Mutations in a minibinder against an ArsR family regulator

The target is a DNA-binding transcriptional regulator of the ArsR family from Alphaproteobacteria.

Target sequence: MSSADTEKTVEQLSALAQTTRLAVFRMLVQAGPTGMAAGQIGERLGVAKNTLSSHLSVLQHAGLIGRRRDGRNLIYGVRIDEVAGLIRVLVQDCCGGHPEVCAPIRDLTPTD

Starting binder sequence: SLERERRIRRAGRKMLKQLKKAREKYAGNEMLRGYAEEAIKNLKAYIRSGSEEDWEEAKEYFFKLANRAESPELDEAWQYYDEIEDLLEQ

Structure prediction before any mutation:
Amino acid sequence: MSSADTEKTVEQLSALAQTTRLAVFRMLVQAGPTGMAAGQIGERLGVAKNTLSSHLSVLQHAGLIGRRRDGRNLIYGVRIDEVAGLIRVLVQDCCGGHPEVCAPIRDLTPTD
Amino acid sequence: SLERERRIRRAGRKMLKQLKKAREKYAGNEMLRGYAEEAIKNLKAYIRSGSEEDWEEAKEYFFKLANRAESPELDEAWQYYDEIEDLLEQ
């Protein structure tokens, strides 16, 4: 794993290592390509607007979520390519030499 | 424009004030204090120079701090960060 991959991985893991940010991330995963506006997220989680804005900024700058404009609204969504890259880094060494580490998790992904 | 530059410097000074408050909160955490100090140093340089390089360095350390810490001061710093970014896009 390169030094650049390590730093990016640490930043992305740090962004997820907070209760509200993890909840936001999971909510956006469930929302799929449609995404969610910040107001919808804040309403569901009961989080103050400024604090939520800061959490969204942390997730976005880590590369885990993106945003797009839809009329007057900013819509947030998960950046699937970035999430896949993070997972790949966490599990890549299992395929190369120690499959016993990854064996418990290989059946978790959908086969579709 | 001169007005845009004046507004950027004003937002930068407000951001700096919040980062200094955040630094005091994390005085006992060497890593977080270090990120705050670097963000402060580079933001001061940016306010003085207006250079893109100084802003990019200030942002890097601000992101490292904000990714690992939370406070009302950092919430406010994000607002001034957004203001600067908006002004730079104009």
């Amino acid at each position: 794993m390169s030094s650049a991959d390590t730093e990016k991985t640490v930043e992305q893991l740090s962004a997820l290592a907070q209760t509200t940010r993890l909840a936001v991330f999971r909510m956006l995963v469930q929302a799929g390509p449609t995404g969610m506006a910040a107001g919808q997220i804040g309403e569901r989680l009961g989080v103050a607007k400024n604090t939520l804005s800061s959490h969204l900024s942390v997730l976005q700058h880590a590369g885990l979520i993106g945003r797009r404009r839809d009329g007057r609204n900013l819509i947030y969504g998960v950046r699937i390519d970035e999430v896949a890259g993070l997972i790949r880094v966490l599990v890549q060494d299992c395929c190369g030499g120690h499959p016993e580490v990854c064996a418990p998790i290989r059946d978790l992904t959908p086969t579709d | 424009s001169l007005e845009r530059e004046r507004r950027i410097r004003r937002a930068g000074r407000k951001m700096l004030k919040q980062l200094k408050k955040a630094r005091e909160k994390y005085a006992g955490n060497e890593m977080l204090r270090g990120y705050a100090e670097e963000a402060i140093k580079n933001l001061k340089a940016y306010i003085r120079s207006g250079s893109e390089e100084d802003w990019e360095e200030a942002k890097e350390y601000f992101f490292k701090l904000a990714n690992r810490a939370e406070s009302p001061e950092l919430d406010e710093a994000w607002q001034y960060y957004d203001e600067i970014e908006d002004l730079l896009e104009q």

All structures and binding changes here come from computer prediction rather than laboratory measurement.

The first candidate changes R to H at position 68, in the binder's third helix, where the arginine forms a salt bridge with target E11. It is expected to be a much weaker binder than the starting design, which remains the running best. The calculation cannot place it reliably on the target. Histidine is shorter and mostly uncharged, so it probably cannot replace the pairing with E11.

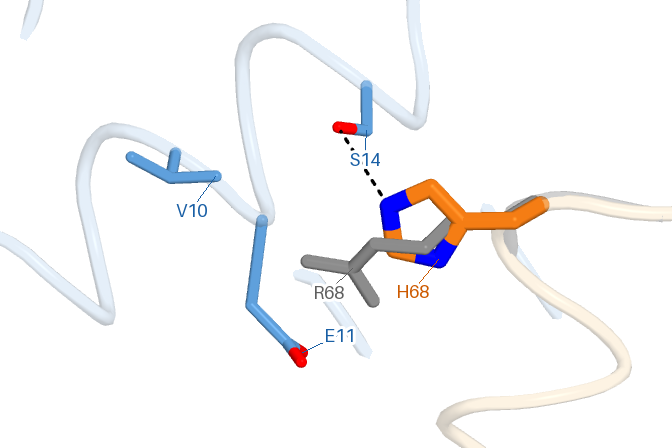
R to H at position 68 near target V10, E11 and S14, with the old side chain in gray, the new one in orange and target residues in blue. Only one of the repeated predictions is pictured each time, with dashes for its possible hydrogen bonds; the text counts only contacts that most of the models share.

On the same helix, the next mutation is A to V at position 66, where the alanine only grazes target V58. The calculation strongly disfavors it and finds no dependable binding arrangement. So small a contact explains little, though a branched valine may crowd its neighbors or suit the helix less well.

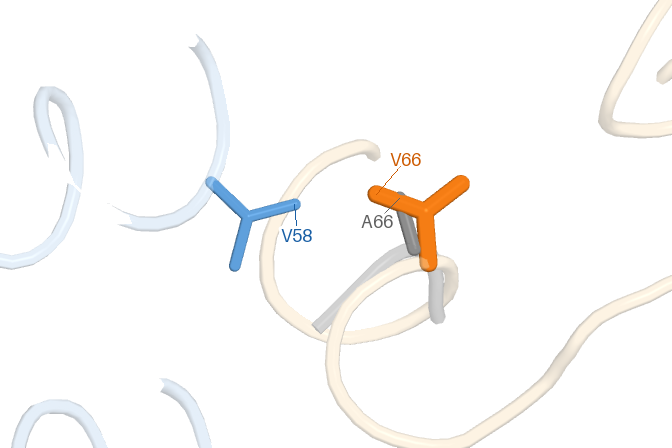
A to V at position 66, beside target V58.

Binder K64, also in the third helix, makes salt bridges with target E7 and E11. Changing K to I at position 64 is predicted to weaken binding greatly. The binder's placement becomes uncertain, plausibly because a hydrophobic side chain gives these glutamates no charge to pair with.

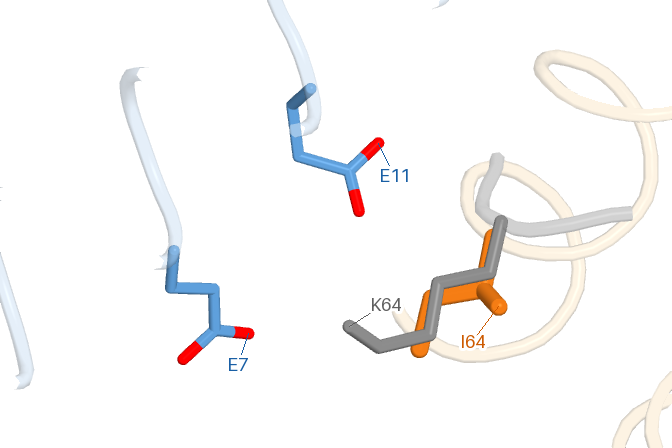
K to I at position 64, overlaid on the earlier design's pose, with target E7 and E11.

Another candidate combines N to H at position 67 with E to L at position 70. Binder N67 hydrogen bonds to target E11 and to the backbone of E11 and A15, lies against S14, A15 and V58, and bonds to R21 through its own backbone. Binder E70, in the following loop, rests on target Q18 and hydrogen bonds to it. The pair is expected to hurt badly, and no trustworthy complex emerges. The histidine ring may be too bulky for this spot, but the two effects cannot be separated here.

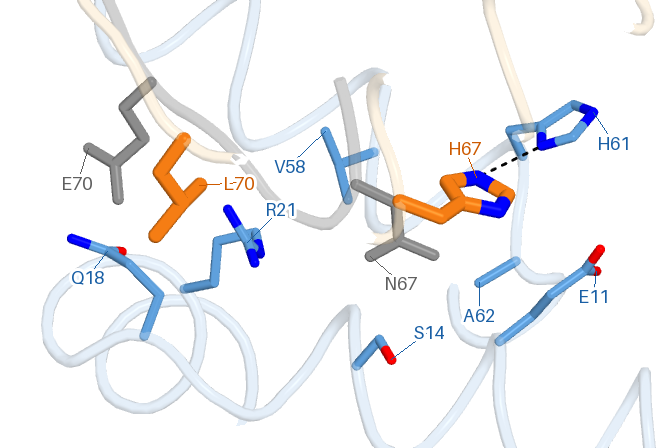
N to H at position 67 and E to L at position 70, with target residues including E11, S14, Q18 and R21.

In the fourth helix, D to Q at position 75 comes together with Y to M at position 81. The aspartate hydrogen bonds to target T51 and S54, while the tyrosine lies against target H61 and hydrogen bonds to it. This candidate is heavily disfavored by the calculation. It has no reliable position on the target, and disturbing either set of polar contacts could be responsible.

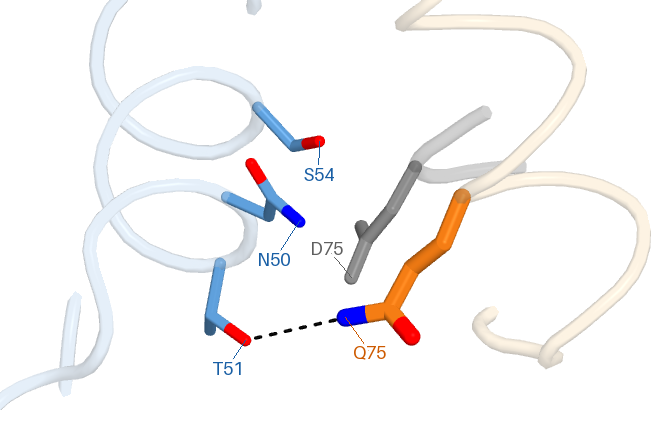
D to Q at position 75, with target N50, T51 and S54.

A single mutation, D to G at position 75, removes the side chain that bonds to target T51 and S54. The result is expected to be a far weaker binder, and its docking is again uncertain. Glycine cannot supply those side-chain hydrogen bonds and tends to loosen a helix, and either may contribute.

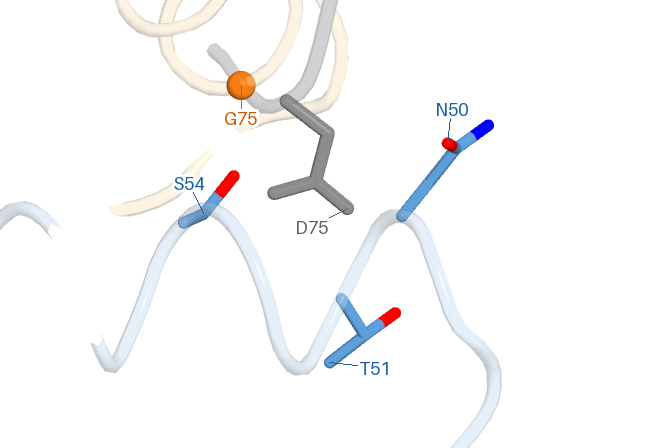
D to G at position 75, near target N50, T51 and S54.

Changing N to A at position 67 shortens the residue that touches target E11, S14, A15, R21 and V58. This is predicted to strengthen binding greatly, and the candidate becomes the running best. A67 still sits against S14 and keeps the backbone hydrogen bond to R21. Binder F63 gains contact with target S57 and V58, and binder R68 gains a hydrogen bond to S14. Meanwhile binder D75 loses its bonds to T51 and S54, and binder W78 leaves H61. The likely explanation is that a smaller side chain lets the third helix settle better against the target, which outweighs the lost hydrogen bonds.

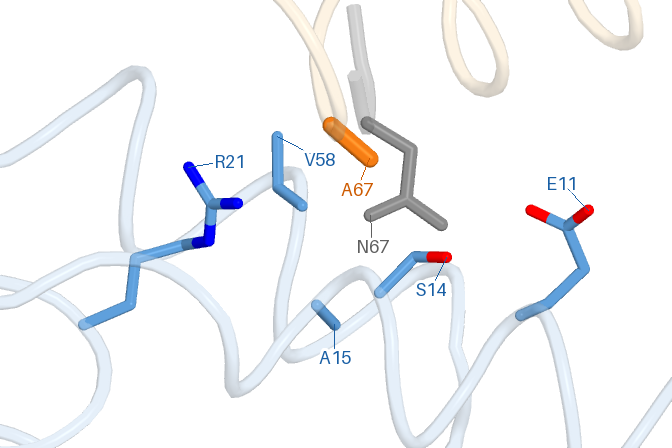
N to A at position 67, among target E11, S14, A15, R21 and V58.

With A67 carried forward, the next candidate has F to I at position 63 and W to M at position 78. The phenylalanine lies across target S57, V58 and H61, and the tryptophan across S54, S57 and V58. The calculation disfavors the combination by a wide margin. I63 reaches only H61, and M78 only S54 and S57, so neither covers V58. Losing that hydrophobic contact is a plausible cause, although neither mutation can be blamed alone.

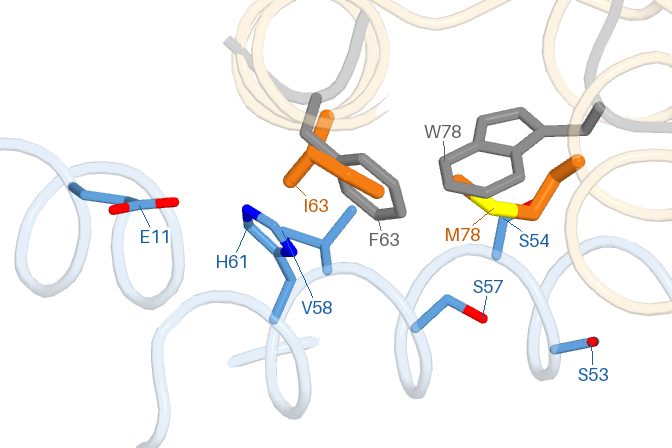
W to M at position 78 and F to I at position 63, with target residues including S54, S57, V58 and H61.

In the running best, binder D75 has no consistent contact with the target. Mutating D to V at position 75 is expected to hurt. The valine finds no lasting partner either, and binder F63 loses its contact with target V58. Local contacts do not explain the result, though valine's modest fit to helices might shift the binder.

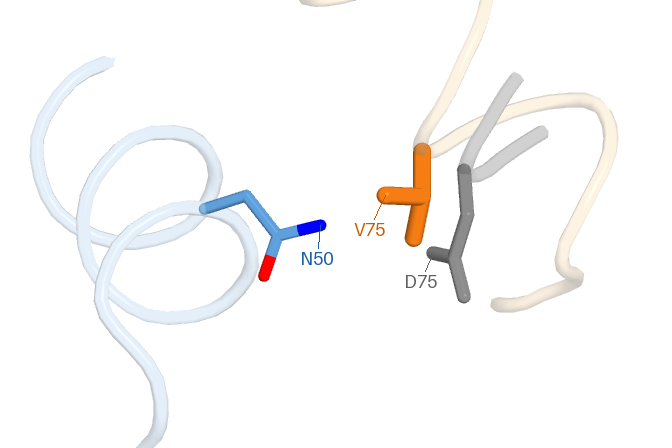
D to V at position 75, near target N50.

The mutation W to A at position 78 strips the fourth helix of a large ring that touches target S54, S57 and V58. This candidate is expected to be a stronger binder and takes over as the running best. A78 touches only S54, and binder R68 loses some packing against target S14, but binder D75 recovers its hydrogen bonds to T51 and S54 and also rests against T51. The tryptophan may have been holding this part of the helix away from its polar partners.

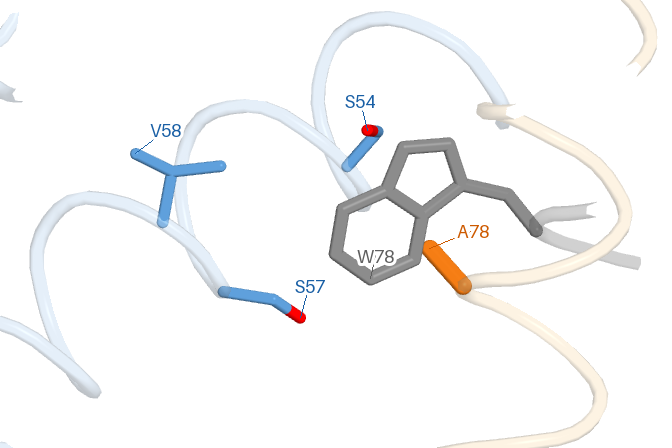
W to A at position 78, facing target S54, S57 and V58.

On the design carrying A67 and A78, R to Y at position 68 replaces an arginine that forms a salt bridge with target E11 and a hydrogen bond with S14. Binding is predicted to weaken sharply. The tyrosine keeps the bond to S14 but not the salt bridge, binder K64 loses its bridges to E7 and E11, and binder A67 comes off S14. New contacts appear from binder E70 to target H55 and from binder D75 to target N50 and S53. This suggests that the binder shifts away from the acidic patch without a positive charge at position 68.

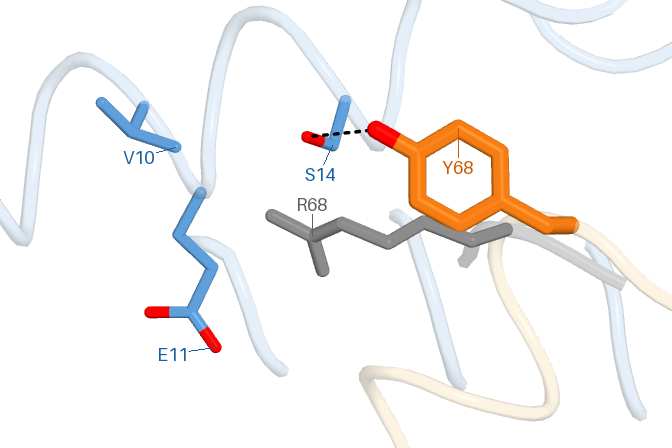
R to Y at position 68, with target V10, E11 and S14.

Binder A67 sits against target S14, with its backbone bonded to R21. A candidate with A to D at position 67 is strongly disfavored by the calculation, which yields no credible complex. Aspartate probably brings both unwanted bulk and a negative charge close to target E11.

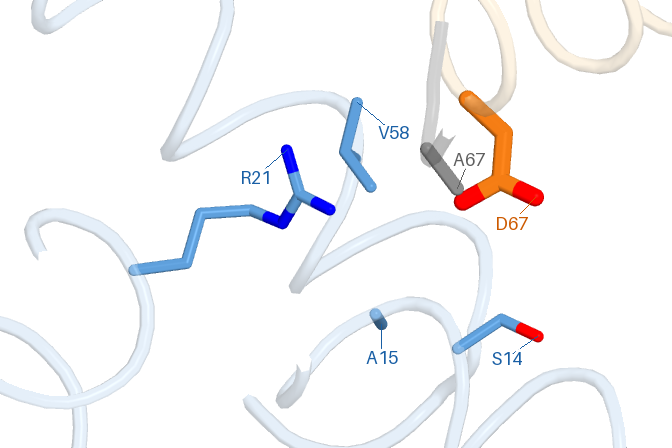
A to D at position 67, among target S14, A15, R21 and V58.

The same alanine, with its contacts to target S14 and R21, is replaced in A to T at position 67. This is expected to hurt considerably. Threonine keeps both contacts and adds V58, and the fourth helix gains contacts with target S53, S54 and R67. However, binder K64 loses its salt bridges to E7 and E11, and binder R68 its hydrogen bond to S14. Even a little extra bulk here seems to displace the charged residues nearby.

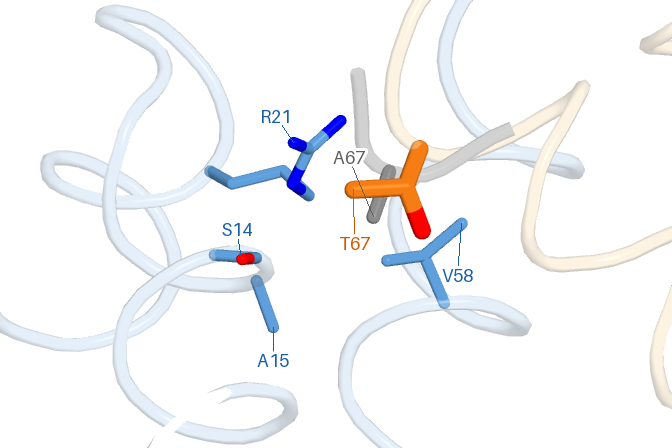
A to T at position 67, with target S14, A15, R21 and V58.

The next candidate pairs E to K at position 60, in the third helix, with D to I at position 82, in the fourth. The glutamate hydrogen bonds to target H61 and the aspartate to target S57. The calculation favors the pair, and both mutations join the running best. K60 forms a salt bridge with target E7, I82 only brushes S53 and S57, and binder Q79 gains a hydrogen bond to the backbone of target N50. Replacing a negative charge near E7 with a positive one is the most evident chemical reason, but neither mutation is tested alone.

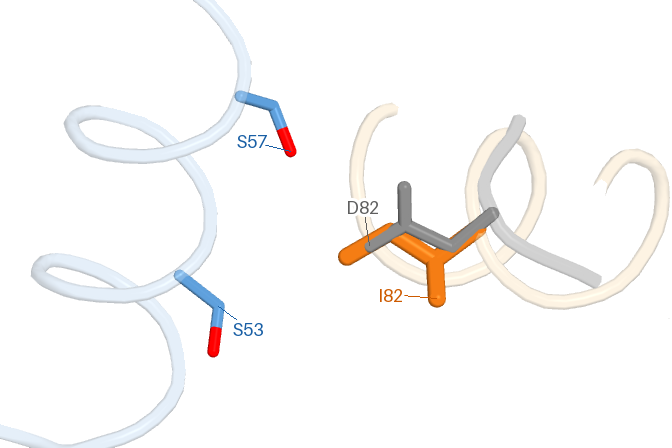
D to I at position 82, beside target S53 and S57.

In the loop between these helices, E to V at position 70 replaces a glutamate that rests on target Q18 and hydrogen bonds to it. Predicted binding is essentially unchanged, and the running best keeps E70. The valine lies against Q18 and H55, and binder D75 adds packing against target S54. The added packing may roughly offset the lost hydrogen bond.

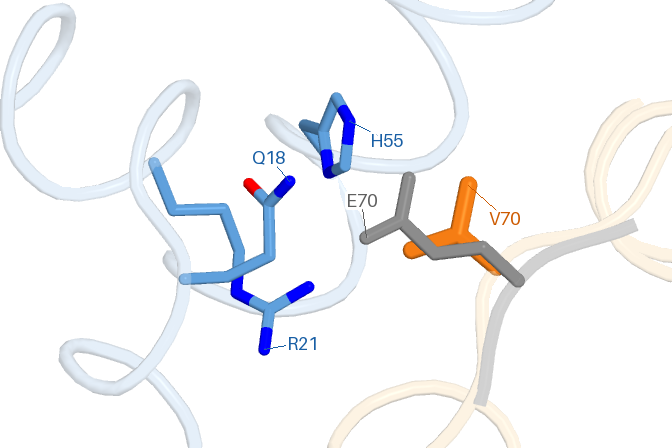
E to V at position 70, with target Q18, R21 and H55.

Changing F to S at position 63 removes the ring that spans target S57, V58 and H61. The candidate is expected to be a much weaker binder. Serine touches only H61, binder K64 and R68 both lose their salt bridges to E11, and binder A67 leaves S14. Binder A78 and I82 settle on target S53 and binder E85 bonds to target Q60, apparently without making up the loss. The ring probably both covers V58 and helps seat the third helix.

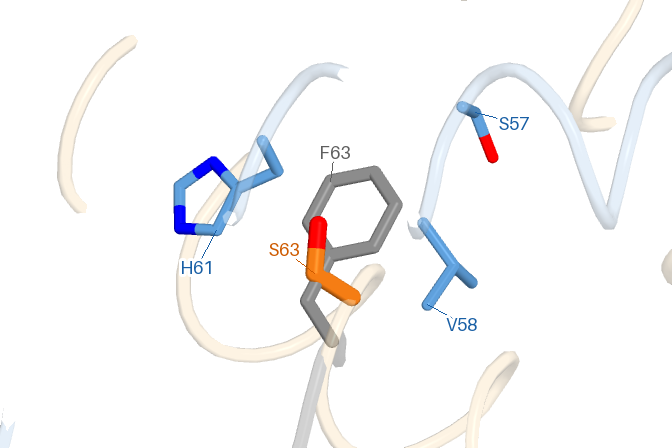
F to S at position 63, facing target S57, V58 and H61.

Another candidate joins F to D at position 63 with K to E at position 64, replacing the ring on target S57, V58 and H61 and the lysine paired with E7 and E11. Together they are predicted to weaken binding greatly, leaving no well-defined complex. Lost packing and repulsion from the target's glutamates could both contribute.

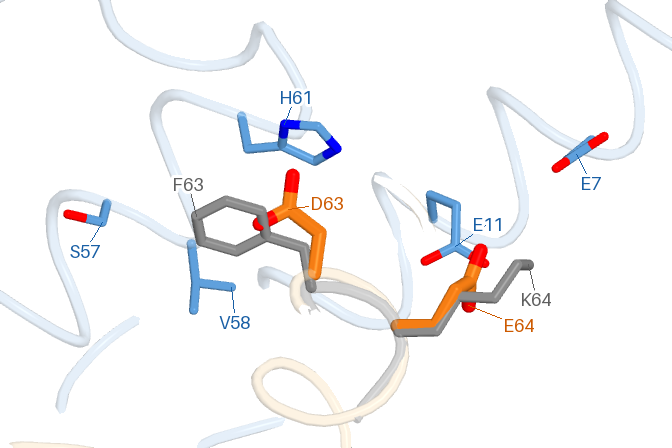
F to D at position 63 and K to E at position 64, overlaid on the earlier design's pose, with target E7, E11, S57, V58 and H61.

Made alone, F to D at position 63 replaces the ring on target S57, V58 and H61 while leaving binder K64 in place. It too is heavily disfavored by the calculation, with no reliable placement. This mutation is therefore enough for a large predicted loss, probably because a short, charged side chain is a poor partner for the nonpolar V58.

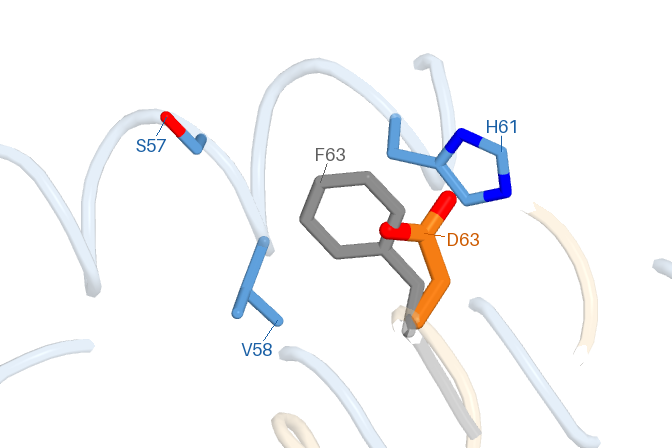
F to D at position 63, overlaid on the earlier design's pose, with target S57, V58 and H61.

The best design overall carries E to K at position 60, N to A at position 67, W to A at position 78 and D to I at position 82. It is expected to be a much stronger binder than the start, and its interface is predicted with confidence.

Final binder sequence: SLERERRIRRAGRKMLKQLKKAREKYAGNEMLRGYAEEAIKNLKAYIRSGSEEDWEEAKKYFFKLAARAESPELDEAAQYYIEIEDLLEQ

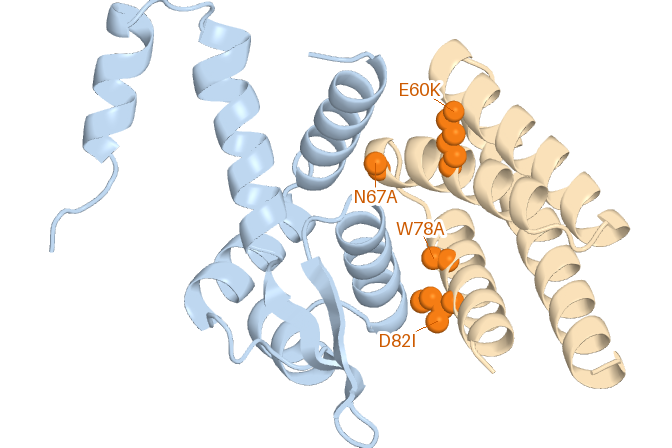
The whole final complex, with the target in pale blue, the binder in pale orange and the side chains that differ from the start as orange spheres.

Against this target, the predictions favor a third helix that presents long, positive side chains to target E7 and E11. Binder K64 and R68 carry that pairing, and K60 extends it, although its benefit is seen only together with I82. They also favor phenylalanine at position 63, lying over target S57, V58 and H61, and a residue as small as alanine at position 67, against target S14.

On the fourth helix, the predictions favor aspartate at position 75 for target T51 and S54, and alanine over tryptophan at position 78. Binder Q79 adds a hydrogen bond to target N50, and binder D86 a salt bridge with target R67, though neither is varied. Loop position 70 accepts glutamate or valine. The changes to avoid, by these calculations, are removing the positive charge at 64 or 68, replacing the ring at 63 with a small polar or acidic group, enlarging the alanine at 66 or 67, and giving up the aspartate at 75.